Biochemist: The target is a glutathione S-transferase family protein from Alphaproteobacteria: MALELYHHPQSTCSQKVRICLAEKRIPWVGRVVDIARRENLSPEYLAINPNGVVPALLHDGRAVIESAVMCQYLDELHPRAPRLTPADAVARAAMRAWLCFIDEVPSMAVRVASFQGVFLPHFQAMSQREYDDFVSANILRKIFFRRMGRGGFNQDEYDGAIEQLELTLERMERALAGHAWLVSDQFTIADICMAPLIVRMEDLGMAGRWADRAHVQSWYGRMRARPSFAEAFPEGARISRHKPGLPGGGEDRGPARAERGG

The starting binder is a nanobody, numbered sequentially rather than by an antibody scheme: EVQLQESGGGLVQAGGSLRLSCAASGSIADALAVGWYRQAPGKQREVVAVIVALGFISYVDSVKGRFTISRDNAKNTVYLQMNSLKPEDTAVYYCNVITLGRGYRNEWGKGTLVTVSS

Here is the predicted structure of the unmutated complex.
């Protein structure tokens, strides 16, 4: 019985599932989805994940979608590995509330920041017709890309995303004042799902935003010290100077290397 | 802070080639994006070619198949190979790098003039 993960190394949602797989010591086969060539929007991929996003988890050919759902599924399948879901029902509900918050608030906010700060030039190179076709093909992100346009988010929209990240950090700091992990003294799926967003914020140059947040700093130190963290962020999985060898950084992962003559 | 210096511009006949270089004063290995932009007289600066995360390498439609962007992280240099040049490619070409600091830093070179004669 095989687990296959359709993912991209730099996808924050893919990173959640890779951390979970490593924590549970689950063997898996990786299928890298070429986002730059729009493989995520191909008919073949949409048959697996109709949302046209990574990740997607196949278990014996049957798809599980949504990264937080995948983490919960993997924890349920492997009950003898370290438990990542609280046994106490109230703590378990608190974990699930964190998972909803993470998907709704910081996930959207880092997407705004990532596209505004890094990816916008890619879209500015498109003609308006190319951009409109791209937006039309995007099922899940259509409203996001219509709002961004080729010109990017306005200052109000960007500031709103930053406020949501500050809210996220403040909520984390408050929760971590009382216990080692986000829900309790138990490491849970809530910590797993938050970690890639904090990594992305660091990669976007935002580490100063938790300079006054000692509990977030300590939590992030504990996250980085876990063996699962190293496994989930292999070479090329981050977009910052903390991981030399990013795509386009002299690695053989990019399509346009000079040895092909053009 | 990274400083950028373009070179390789000049006068060339239509159909010719040029290779632009952009030397950075510091490491660009961790740059979030690198690119070439151009500004023709009386026009706004436009994207020519960019390398961004997730493996995106993009070209404006008018240069596709003729221009190639590349980077050499060991030499802290970004290149633009320009083949089959046309008079409409005449512009000042600017190197751009997006780096981390205390936030995003858009670093621009001073530009190098490319003139393509008919």
């Amino acid at each position: 019985m095989a687990l296959e993960l359709y993912h991209h190394p730099q996808s924050t949602c893919s990173q959640k599932v890779r951390i979970c797989l490593a924590e549970k010591r689950i063997p898996w086969v990786g299928r890298v989805v070429d986002i730059a060539r729009r493989e995520n929007l191909s008919p073949e991929y949409l048959a697996i994940n109709p949302n046209g996003v990574v990740p997607a988890l196949l278990h014996d050919g049957r798809a599980v979608i949504e990264s937080a759902v995948m983490c919960q599924y993997l924890d349920e399948l492997h009950p003898r590995a370290p438990r990542l879901t609280p046994a106490d029902a109230v703590a378990r509900a608190a974990m699930r509330a964190w998972l909803c918050f993470i998907d709704e608030v910081p996930s959207m906010a880092v997407r705004v920041a990532s596209f505004q700060g890094v990816f916008l030039p890619h879209f500015q190179a498109m003609s308006q017709r190319e951009y409109d076709d791209f937006v039309s093909a995007n099922i899940l992100r259509k409203i996001f890309f219509r709002r961004m346009g080729r010109g990017g988010f306005n200052q109000d929209e960007y500031d709103g995303a930053i406020e949501q990240l500050e809210l996220t950090l403040e909520r984390m700091e408050r929760a971590l004042a009382g216990h080692a992990w986000l829900v309790s003294d138990q490491f849970t799926i809530a910590d797993i799902c938050m970690a890639p967003l904090i990594v992305r914020m660091e990669d976007l140059g935002m580490a100063g935003r938790w300079a006054d947040r000692a509990h977030v700093q300590s939590w992030y130190g504990r996250m980085r010290a876990r063996p699962s963290f190293a496994e989930a962020f292999p070479e090329g999985a981050r977009i910052s100077r903390h991981k030399p060898g990013l795509p386009g950084g002299g690695e053989d992962r990019g399509p346009a290397r000079a040895e092909r003559g053009g | 802070e990274v400083q950028l210096q373009e070179s390789g511009g000049g006068l060339v006949q239509a159909g010719g080639s040029l290779r632009l270089s952009c030397a950075a004063s510091g490491s660009i290995a961790d740059a979030l994006a690198v690119g070439w932009y151009r500004q023709a007289p009386g026009k706004q600066r436009e994207v020519v070619a960019v390398i961004v995360a997730l493996g995106f390498i993009s070209y404006v439609d008018s240069v596709k198949g003729r221009f190639t962007i590349s980077r050499d992280n060991a030499k802290n240099t970004v290149y633009l190979q320009m083949n089959s040049l046309k008079p409409e490619d005449t512009a000042v070409y600017y190197c751009n790098v997006i780096t981390l600091g205390r936030g995003y830093r858009n670093e621009w070179g001073k530009g190098t003039l490319v003139t393509v004669s008919s």

How does it sit?

Structural biologist: Every structure and binding outcome here is computed, not measured. The binder's CDR2 lies across target Phe119, Pro121 and His122, reaching the loops bearing Gln10 and Ile35. CDR1 meets Val118, Ile239 and Ser240, while CDR3 contacts Gly117, Asp203 and Leu204. Framework Val47 rests on target Gln124 and Ala125, and framework Lys64 forms a salt bridge with target Glu130.

Biochemist: Binder Ala53, in CDR2, packs against target Phe119 and Ile239. Rate Ala53Val: helps, hurts, or neutral?

Structural biologist: It hurts predicted binding. Valine keeps both partners, but the binder shifts, perhaps because a branched side chain fits poorly there. The starting design remains the incumbent, our best so far.

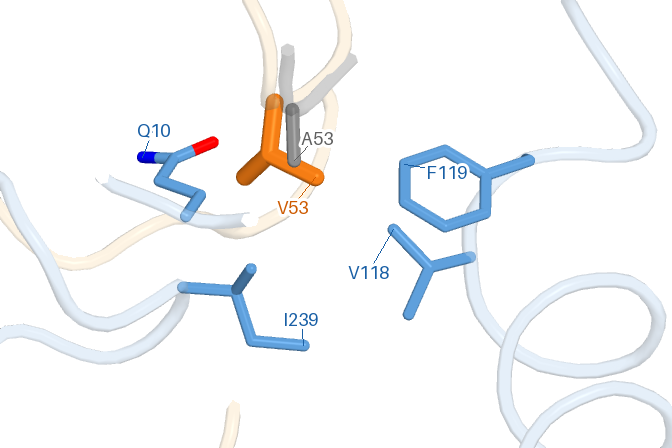
Ala53Val near target Phe119 and Ile239, with the old side chain gray, the new one orange and target residues blue. Each close-up shows one of several predicted models, with close polar atoms joined by dashes; the text follows the consensus of the predictions, so the two can differ.

Biochemist: Ile98, in CDR3, only grazes target Gly117. Does Ile98Val undermine what the incumbent does well?

Structural biologist: Yes, the prediction worsens, so isoleucine stays. Valine grazes the same glycine and the pose moves; the contacts don't explain the loss.

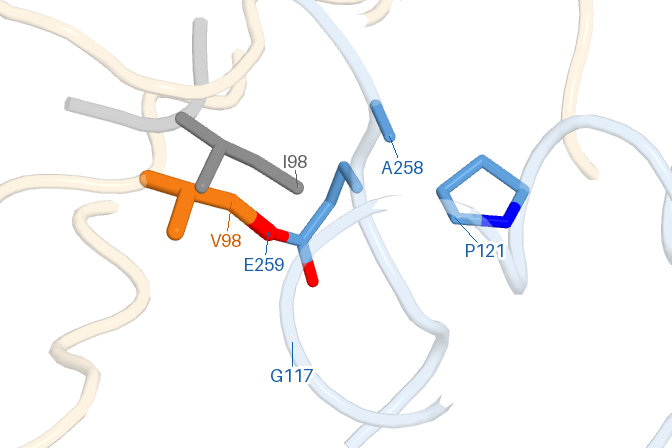
Ile98Val with target Gly117 and Pro121.

Biochemist: CDR3's Leu100 lies against target Asp203, Leu204 and Ser240. How does the Leu100Val variant stack up?

Structural biologist: Ahead on predicted binding, and it becomes the incumbent. The binder resettles, with valine against target Gly205 instead. A shorter hydrophobic side chain may sit more comfortably beside this partly polar patch.

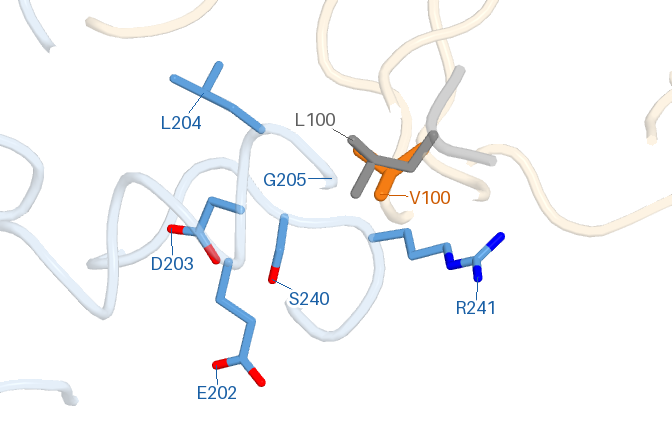
Leu100Val with target Asp203, Leu204, Gly205 and Ser240.

Biochemist: Tyr104, also in CDR3, rests on target Gly117. Tell me if Tyr104Phe compromises binding.

Structural biologist: No, predicted binding is intact, though about level, so the incumbent stands. In a shifted pose, phenylalanine touches Gly117 and Leu204. The hydroxyl seems dispensable.

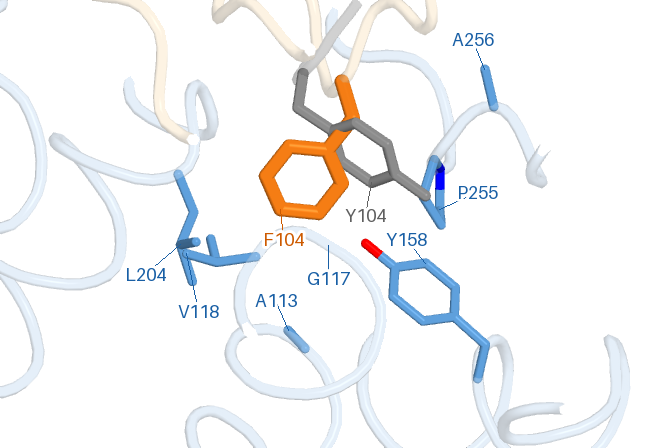
Tyr104Phe with target Gly117, Tyr158 and Leu204.

Biochemist: Then rate Tyr104His, at that same contact with Gly117.

Structural biologist: Neutral in the prediction, and tyrosine stays. The pose moves, with histidine keeping Gly117 and hydrogen bonding to the target's Leu204 backbone. Glycine leaves its backbone exposed, and any of these flat rings may cover it adequately.

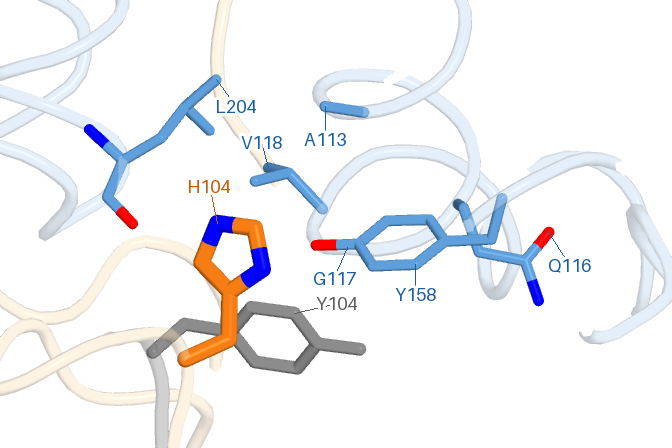
Tyr104His with target Gly117 and Leu204.

Biochemist: Neighboring Gly103 brushes target Leu204 and Gly205. Does Gly103Phe undermine the incumbent?

Structural biologist: Yes, it is predicted to bind far worse and is dropped. The binder moves, and the ring finds no lasting target contact. CDR3 may need glycine's flexibility or small size here.

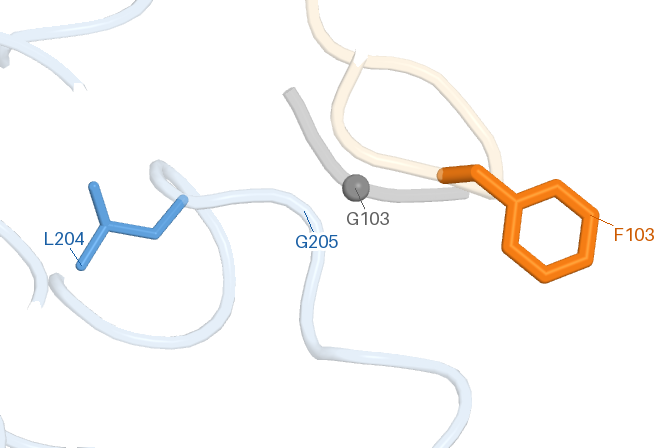
Gly103Phe with target Leu204 and Gly205.

Biochemist: Gly55, in CDR2, makes only glancing contact with target Ala36. How does Gly55Ser compare?

Structural biologist: It comes out ahead in the prediction and joins Leu100Val in the incumbent. Serine has no consistent target contact, but the pose changes around it. The backbone hydrogen bond to target Gln10 passes from binder Leu54 to Ala53. Leu54 trades target His8 for Ile239, which binder Leu32 releases, and binder Val52 gains target Pro121. The benefit is probably indirect, through how the loop sits.

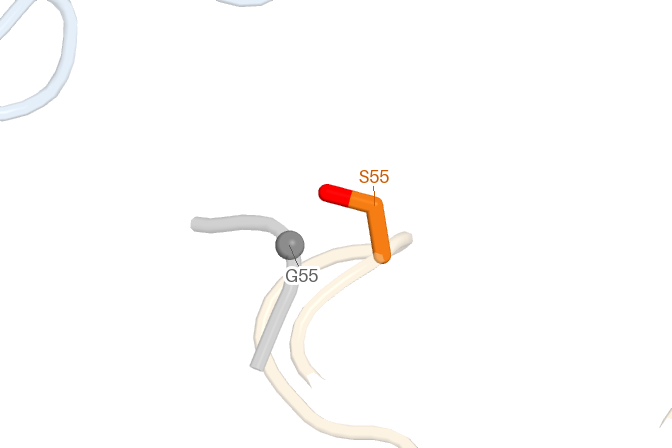
Gly55Ser, with the old binder laid onto the new pose and no target residue close enough to draw.

Biochemist: Leu32, in CDR1, now leans on target Val118. Tell me if Leu32Trp compromises binding.

Structural biologist: Yes, severely, according to the prediction, so leucine stays. No reliable pose emerges to give new contacts. The indole may be too large for the space beside Val118.

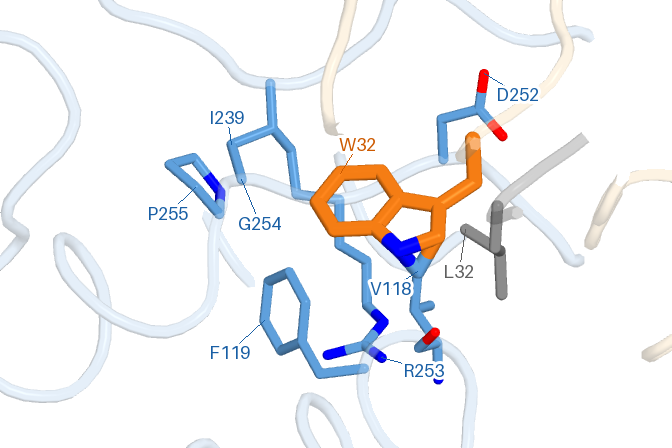
Leu32Trp with target Val118, Phe119 and Ile239.

Biochemist: CDR1's Asp30 lies against target Arg241 and His242. Rate Asp30Glu.

Structural biologist: Neutral for predicted binding, and the incumbent is unchanged. Glutamate keeps Arg241, while both it and binder Val100 lose His242. Either acid plausibly suits the neighboring arginine, and the extra length brings no evident advantage.

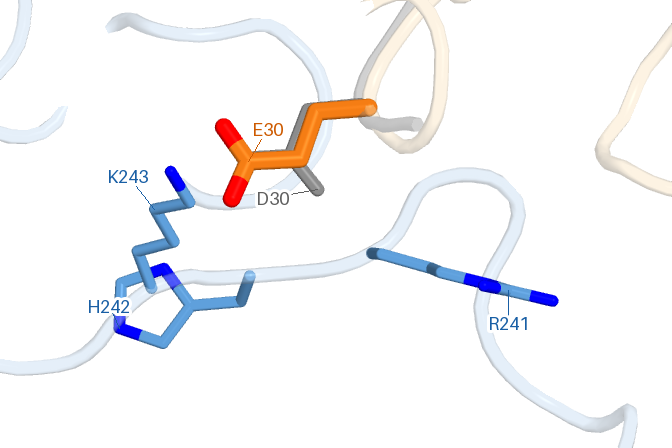
Asp30Glu with target Arg241, His242 and Lys243.

Biochemist: Ser58, in CDR2, hydrogen bonds to target His122. Does Ser58Asp undermine what already works?

Structural biologist: Yes, the modelled loss is large, and serine stays. Aspartate still bonds to His122 and packs against it, but the binder shifts: its Leu54 loses target Arg241, and its Tyr104 loses target Leu204. Charge or added bulk may be unwelcome here, even with the hydrogen bond preserved.

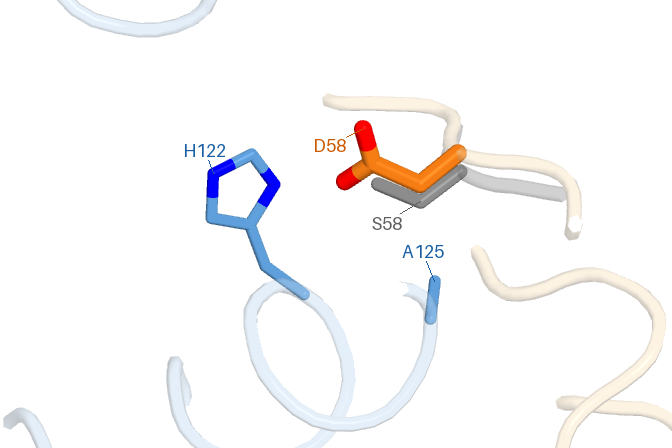
Ser58Asp with target His122 and Ala125.

Biochemist: Val52, also in CDR2, nestles against target Phe119 and Pro121. Where does Val52Phe stand against the incumbent?

Structural biologist: Far behind in the prediction, and it is set aside. The binder has no dependable placement. Valine probably fills this hydrophobic spot already, leaving no room for a ring.

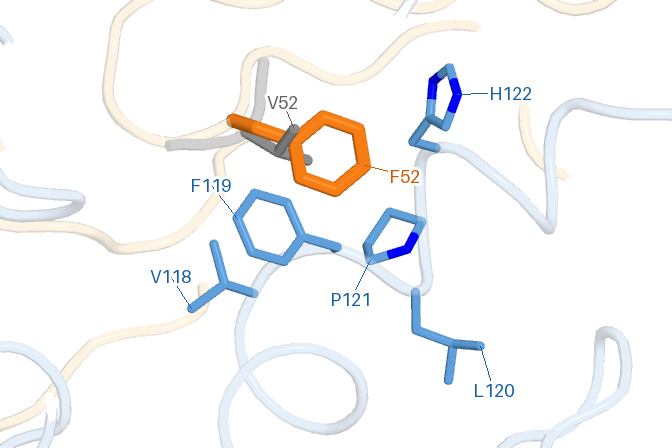
Val52Phe, with the variant laid onto the earlier design's pose near target Phe119 and Pro121.

Biochemist: Back to Ser58 and its hydrogen bond with target His122. Tell me if Ser58Arg compromises binding.

Structural biologist: Yes, predicted binding falls sharply, so serine remains. Arginine lies along target His122, Ala125 and Met126 and forms a salt bridge with Glu130, but loses the hydrogen bond and approaches the like-charged Arg38. The pose shifts, and binder Asp30 and Val100 lose target His242. Since both charges fare badly, this position likely needs something small and neutral.

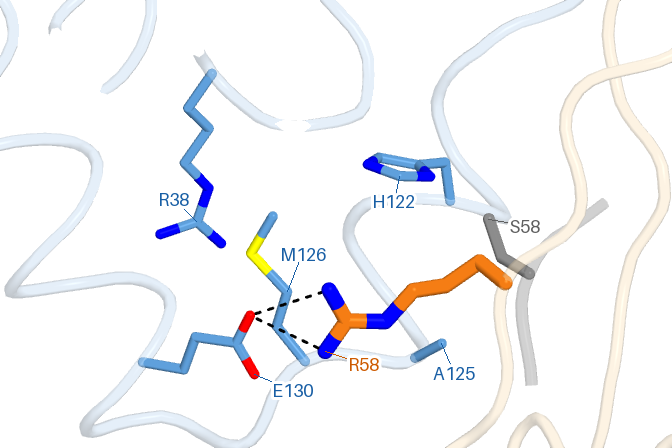
Ser58Arg with target Arg38, His122, Ala125, Met126 and Glu130.

Biochemist: Rate Leu32Tyr, replacing the leucine that meets target Val118.

Structural biologist: It hurts the prediction greatly and is not kept. As with tryptophan, no trustworthy pose appears, suggesting that large, rigid aromatics don't fit where leucine does.

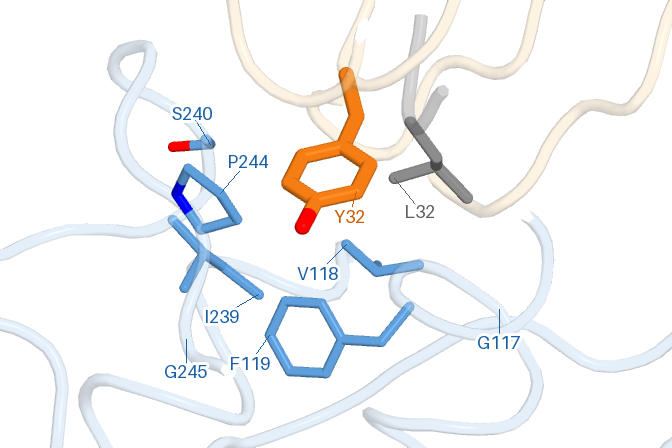
Leu32Tyr with target Val118, Phe119 and Ile239.

Biochemist: CDR2's Phe56 now packs against target Ala36. Does Phe56Trp undermine the incumbent?

Structural biologist: No, it builds on it, improving predicted binding, and is carried forward. Tryptophan contacts target Ile35, Ala36, Phe119 and His122 and hydrogen bonds to Gln10, although binder Asp30 loses target His242. The broader ring appears to span the gap between target loop and helix, and its NH offers a donor that phenylalanine lacks.

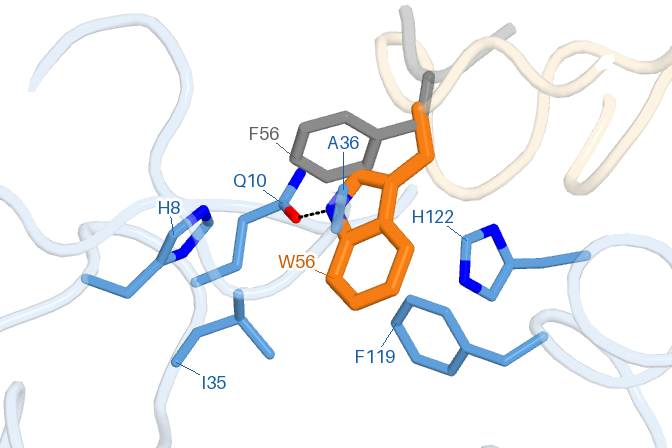
Phe56Trp with target Gln10, Ile35, Ala36, Phe119 and His122.

Biochemist: Which design is best overall?

Structural biologist: The one with Leu100Val+Gly55Ser+Phe56Trp, which has a confidently modelled interface and is predicted to bind far better than the start: EVQLQESGGGLVQAGGSLRLSCAASGSIADALAVGWYRQAPGKQREVVAVIVALSWISYVDSVKGRFTISRDNAKNTVYLQMNSLKPEDTAVYYCNVITVGRGYRNEWGKGTLVTVSS

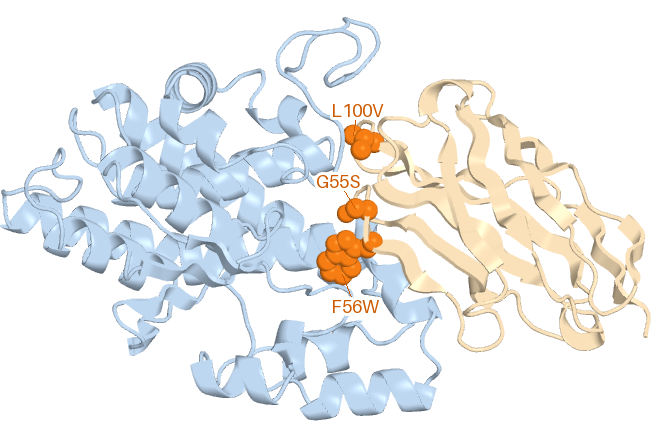
The final complex, with the target pale blue, the binder pale orange and side chains that differ from the start as orange spheres.

Biochemist: What does this target want from a binder?

Structural biologist: The predictions favor a close hydrophobic fit around target Val118, Phe119, Pro121 and Ile239, supplied by modest side chains: binder Leu32, Val50, Val52, Ala53 and Leu54. They favor tryptophan at binder position 56, which shares target Gln10 with the Ala53 backbone, and a small, neutral hydrogen bonding partner for target His122 at 58.

A ring at binder position 104 covers target Gly117, with tyrosine, phenylalanine and histidine about equal, and either acid serves at 30. Serine at 55, isoleucine at 98 and valine at 100 are preferred, although none makes firm target contact in the final model.

The changes predicted to cost most are bulky aromatics at binder positions 32, 52 and 103 and either charge at 58. Valine at 53 is also disfavored. A new contact, even a salt bridge, is worth having in these models only if the rest of the binder still sits well.